Design review of an antibody Fv against a DUF4242 domain-containing protein

The starting design is an antibody Fv that sits on a largely helical, highly charged face of a DUF4242 domain-containing protein from Mycolicibacterium thermoresistibile. All structures here are modelled, and every effect on binding is computed from them rather than measured.

Target sequence: MRIHTVRLPCYLVEWYRPEFDTDQVGDTVARLDEGVATMCGEGVEVQLLMTLAMPSDETIFGVFAAHREEDVYEVCRRAGVPVERLATALDARIAGRPWTR

Starting design: VH: DVQLQESGPSLVKPSQTLSLTCSVTGDSNTGNEWSWIRKFPGNRLEYMGYVARGGRTYYNPSLKSRISITRDTSKNQYYLDLNSVTTEDTATYYCANSGLTYWGQGTLVTVSA VL: DIVLTQSPATLSVTPGNSVSLSCRASQSIKKLLHWYQQKSHESPRLLIKYADELVSGIPSRFSGSGSGTDFTLSINSVETEDFGMYFCQQSRTVNLTFGGGTKLEIK

Binder residues are marked HC (heavy chain) or LC (light chain) and numbered sequentially along each chain. Unmarked residues belong to the target. The heavy chain meets Arg31, Glu34, Thr38 and Glu42 and reaches across to Arg78. The light chain covers Arg68, Glu69, Glu70, Tyr73 and Arg77, along with the loop from Gly80 to Val83.

The first variant combines HC Gly55→Asn and LC Lys31→Tyr, whose original residues only graze Glu34 and Glu70, respectively. Predicted binding is essentially unchanged, so the starting design remains the current lead. The tyrosine hydrogen-bonds to Glu69 and lies against it and Glu70, while the asparagine finds no lasting partner. Contacts shift elsewhere, including loss of the HC Gly54 backbone bond to Glu34, so gains and losses may cancel.

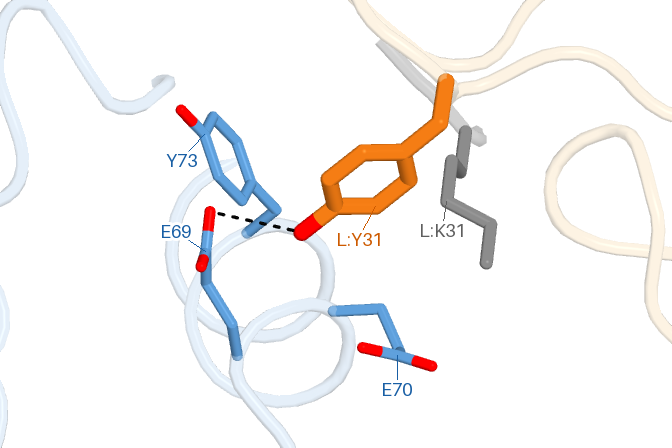
LC Lys31→Tyr is shown with the old side chain in gray, the new one in orange, and target residues Glu69, Glu70 and Tyr73 in blue. Dashes in these pictures mark polar contacts in a single prediction; the text counts only contacts that most of the models share.

Next come HC Ser98→Trp and LC Val94→Tyr. The serine, in CDR-H3, hydrogen-bonds to Glu42 and Arg78, and the valine, in CDR-L3, rests on Arg77, Gly80 and Pro82. Predicted binding is much weaker, and the pair is dropped. No reliable arrangement of the complex emerges. The aromatic rings may crowd the interface, but neither swap can be singled out.

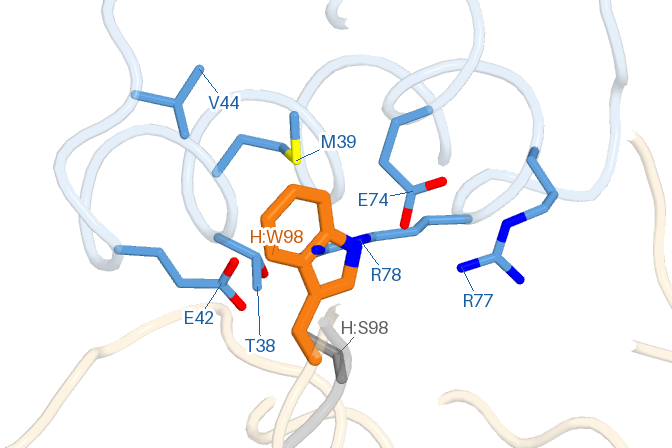
HC Ser98→Trp is laid onto the earlier design's pose, near target residues including Glu42, Glu74, Arg77 and Arg78.

HC Glu33→Asp and LC Glu53→Asp shorten two acidic side chains, the first touching Thr38 and the second forming a salt bridge with Arg68. The pair is predicted to strengthen binding, and this variant becomes the current lead. LC Asp53 keeps the salt bridge, HC Asp33 only brushes Thr38 and Arg78, and HC Ser98 loses its bond to Glu42. These contacts do not explain the gain.

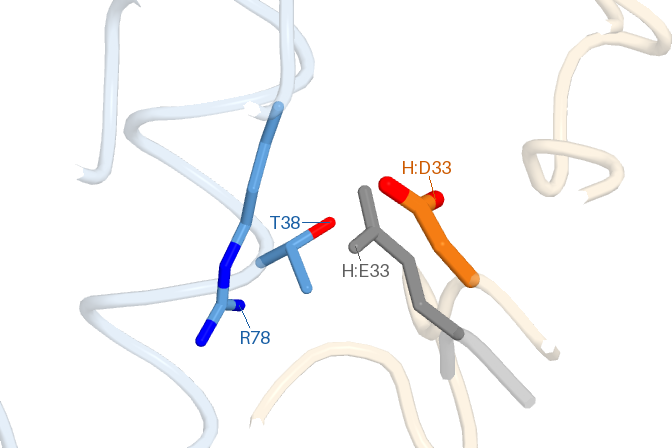
HC Glu33→Asp is shown with target Thr38 and Arg78.

Another variant joins HC Gly54→Tyr with LC Leu96→Asp. The glycine's backbone hydrogen-bonds to Glu34, and the leucine lies against Arg77. Predicted binding is greatly reduced, and neither swap is kept. The binder cannot be placed with confidence. CDR-H2 may need glycine's flexibility, or burying an aspartate may cost more than its attraction to Arg77 repays.

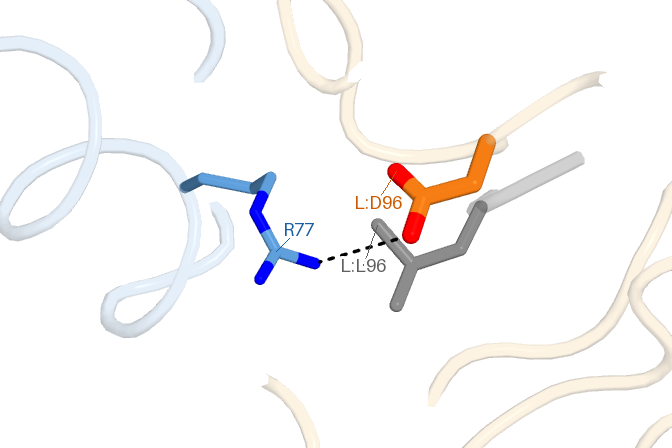
LC Leu96→Asp is shown beside target Arg77.

HC Ser98→Tyr is tried alone. In the current lead, this serine bonds to Arg77 through its backbone and both touches and hydrogen-bonds to Arg78. The swap is predicted to be very harmful and is discarded. Again the modelled complex is uncertain, but this single change suggests that a large ring fits poorly beside these arginines.

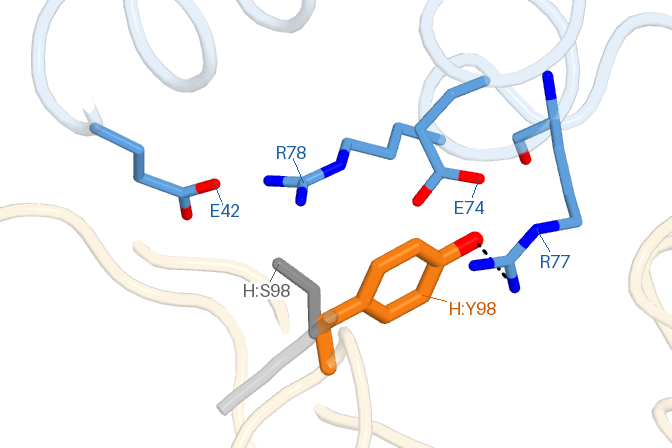
HC Ser98→Tyr is shown with target Glu42, Glu74, Arg77 and Arg78.

LC Lys49→Asp and LC Tyr50→Arg alter neighbours: a framework lysine close to the like-charged Arg68, and a CDR-L2 tyrosine resting on Arg68 and Glu70. The variant is far inferior by the score and is set aside. LC Asp49 makes no stable contact. LC Arg50 forms a salt bridge with Asp71 but puts positive charge beside Arg68, whose salt bridge moves from LC Asp53 to LC Asp52. That repulsion, the missing ring and the loss of the HC Ser98 bond to Arg78 may all contribute.

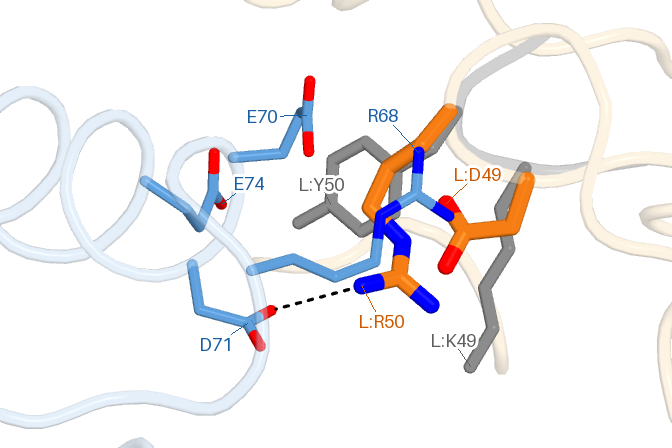
LC Tyr50→Arg and LC Lys49→Asp are shown with target Arg68, Glu70, Asp71 and Glu74.

HC Tyr58→Glu changes a CDR-H2 residue that has no consistent contact with the target. Predicted binding is improved, and the swap joins the current lead. The glutamate forms a salt bridge with Arg31, while HC Arg56 gains a hydrogen bond to the Arg78 backbone and contact with Ala79. The new acid probably also eases the repulsion between HC Arg56 and Arg31.

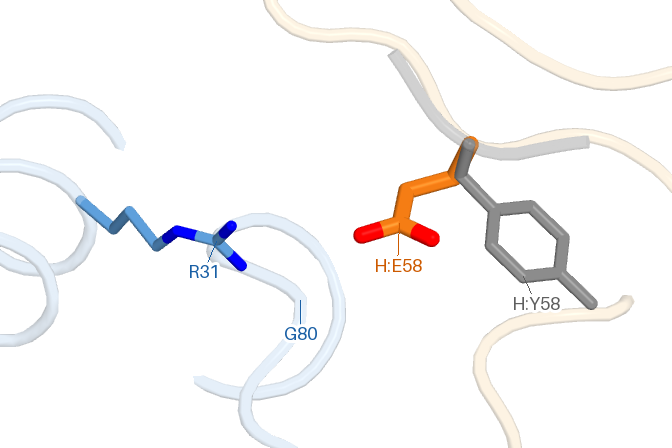
HC Tyr58→Glu is shown with target Arg31 and Gly80.

HC Arg56→Leu is then paired with LC Leu32→Phe. The arginine forms a salt bridge with Glu34, bonds to the Arg78 backbone and touches Arg31 and Ala79. The CDR-L1 leucine sits against Glu70 and Tyr73. Together the swaps are predicted to weaken binding sharply, and the current lead stands. With no dependable model of the complex, loss of the arginine's polar network is a plausible cause, though the larger phenylalanine could also interfere.

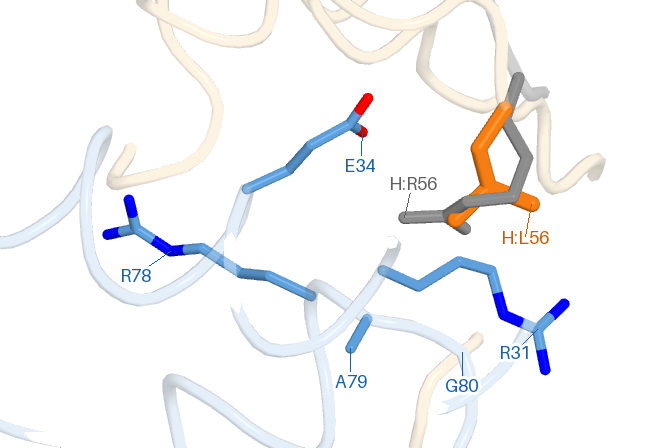
HC Arg56→Leu is shown with target Arg31, Glu34, Arg78, Ala79 and Gly80.

LC Leu96→Ile moves the branch point of a side chain lying against Arg77. It is predicted to be harmless but offers no clear gain, so leucine stays. Isoleucine keeps the contact, although HC Ser98 loses its backbone bond to Arg77. Similar size and hydrophobicity seem to be enough here.

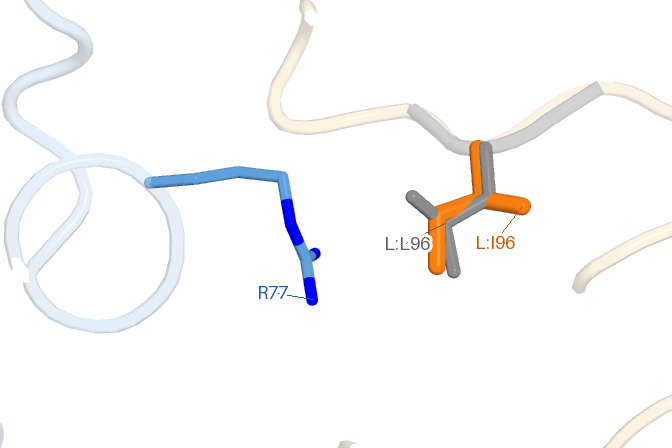
LC Leu96→Ile is shown beside target Arg77.

HC Arg53→His comes with LC Val94→Trp. In the current lead, the arginine leans on Glu34 and the valine on Gly80 and Pro82. Predicted binding is far weaker, and both swaps are dropped. The histidine scarcely reaches Glu34. The tryptophan keeps Pro82 and bonds through its backbone to Arg77, but loses Gly80. An oversized residue against this target loop would fit the earlier tyrosine result, though neither variant isolates that position.

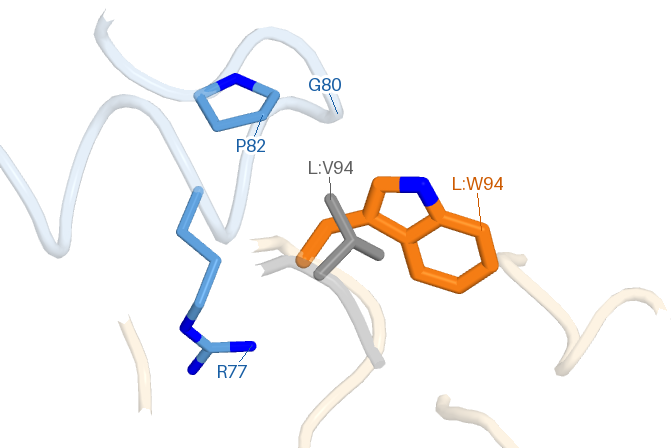
LC Val94→Trp is shown with target Arg77, Gly80 and Pro82.

LC Tyr50→Trp enlarges the ring that covers Arg68 and Glu70. Predicted binding is about the same, and tyrosine is retained. Tryptophan preserves both contacts and adds Glu74, and LC Lys49 no longer sits close to Arg68. Either aromatic face appears to serve, with no evident reward for the extra surface.

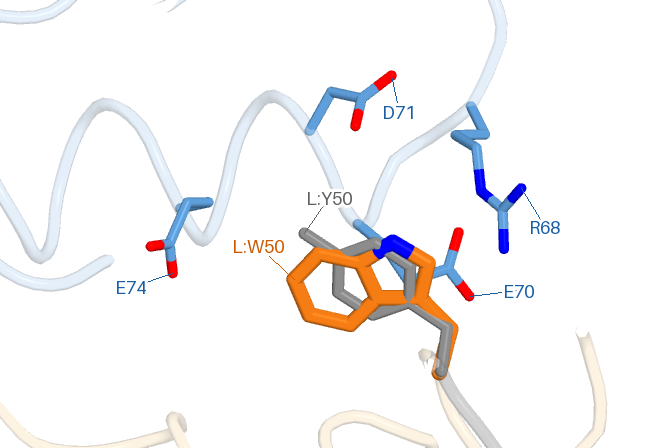
LC Tyr50→Trp is shown with target Arg68, Glu70, Asp71 and Glu74.

LC Leu32→Lys puts a charge where leucine meets Glu70 and Tyr73. The swap is predicted to weaken binding greatly and is not carried forward. The modelling yields no trustworthy placement. Despite the nearby glutamate, this position probably depends on nonpolar packing, which a charged amine would disturb.

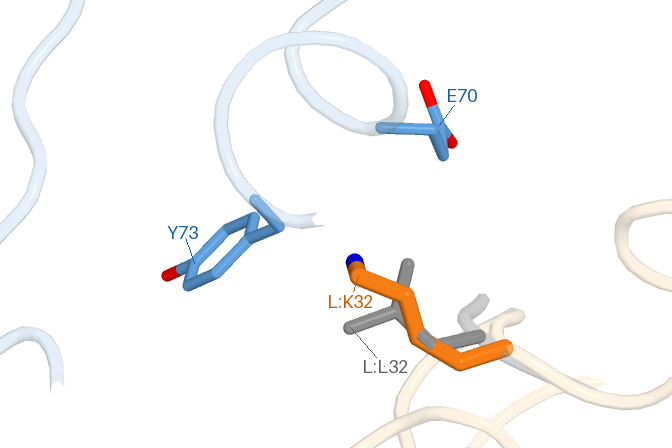
LC Leu32→Lys is shown with target Glu70 and Tyr73.

HC Ser98→Trp returns, now with LC Arg92→Val. The serine touches Arg78 and bonds through its backbone to Arg77, while the CDR-L3 arginine lies on Tyr73 and bonds to the Val83 backbone. Predicted binding is much reduced, leaving the current lead in place. The tryptophan hydrogen-bonds to Glu74 and contacts Arg77 and Arg78, and HC Asp33 gains a salt bridge with Arg78. The valine, however, loses the arginine's contacts and only skims Arg77 and Pro82. That loss, or strain from fitting the tryptophan, may outweigh the additions.

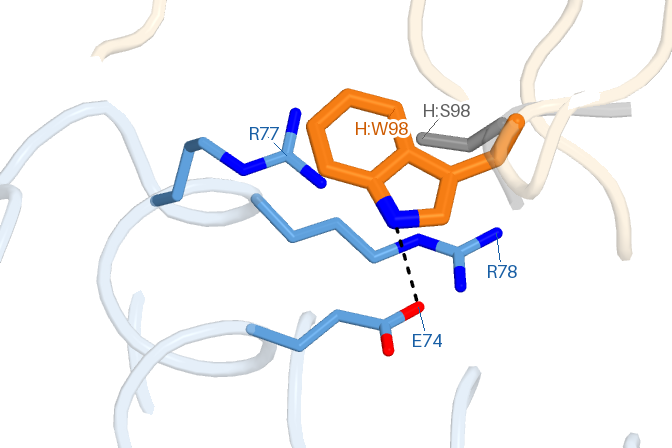
HC Ser98→Trp is shown with target Glu74, Arg77 and Arg78.

HC Ala52→Thr and HC Ser98→Gly change an alanine at the edge of contact with Glu34 and the same serine beside Arg77 and Arg78. Predicted binding is stronger, making this variant the current lead. The threonine rests against Glu34 and hydrogen-bonds to it. Glycine makes little contact itself, but HC Asp33 gains a salt bridge with Arg78, and HC Tyr50 gains a bond to the Arg77 backbone. The new hydroxyl, extra room around the arginines, or both could be responsible.

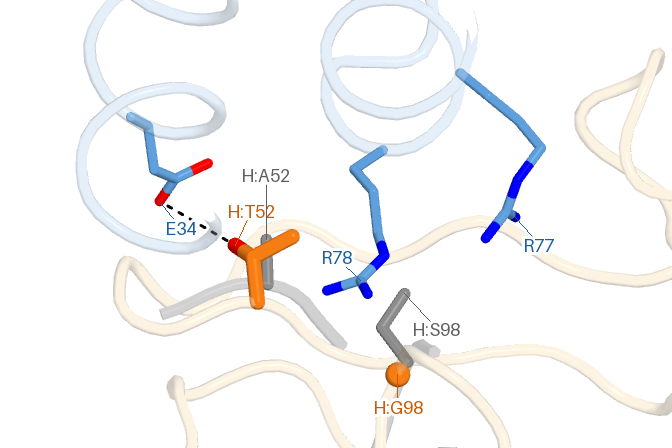
HC Ser98→Gly and HC Ala52→Thr are shown with target Glu34, Arg77 and Arg78.

HC Thr30→Ile and HC Arg53→Leu replace a threonine that brushes Gly41 and Glu42 and the arginine lying on Glu34. Predicted binding is effectively unchanged, and the swaps are not adopted. The isoleucine has no persistent contact and the leucine hardly meets Glu34, suggesting that neither original side chain contributes much.

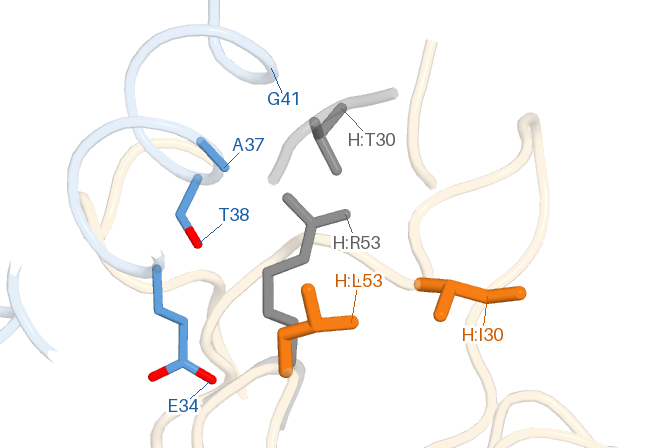
HC Arg53→Leu and HC Thr30→Ile are shown with target Glu34, Ala37, Thr38 and Gly41.

The best design overall carries HC Glu33→Asp, HC Ala52→Thr, HC Tyr58→Glu, HC Ser98→Gly and LC Glu53→Asp. Its predicted binding is far stronger than that of the starting design, and its interface is modelled with confidence.

Final design: VH: DVQLQESGPSLVKPSQTLSLTCSVTGDSNTGNDWSWIRKFPGNRLEYMGYVTRGGRTEYNPSLKSRISITRDTSKNQYYLDLNSVTTEDTATYYCANGGLTYWGQGTLVTVSA VL: DIVLTQSPATLSVTPGNSVSLSCRASQSIKKLLHWYQQKSHESPRLLIKYADDLVSGIPSRFSGSGSGTDFTLSINSVETEDFGMYFCQQSRTVNLTFGGGTKLEIK

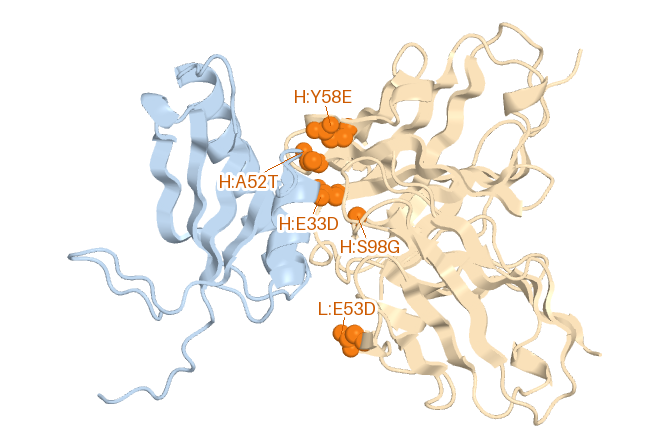
The whole final complex is shown with the target in pale blue, the binder in pale orange, and side chains that differ from the start as orange spheres.

Against this target, the predictions favor a polar heavy-chain surface with well-placed charges. HC Glu58 pairs with Arg31, the only gain traced to a single swap, and HC Asp33 pairs with Arg78. Glu34 is held by HC Thr52, the HC Gly54 backbone and HC Arg56, while HC Tyr50 bonds to the backbone of Arg77 and Arg78. HC position 98 fares best when small, as glycine or serine.

On the light chain, they favor leucine at 32, an aromatic ring at 50, a compact valine at 94, and leucine or isoleucine at 96. Around these, LC Lys30 pairs with Glu69, LC Asp53 pairs with Arg68, and LC Arg92 spans Tyr73 and the Val83 backbone. The predictions argue most directly against a large ring at HC 98 and lysine at LC 32. Paired swaps also caution, less certainly, against aromatics at HC 54 or LC 94, new charges at LC 50 or LC 96, and giving up HC Arg56 or LC Arg92.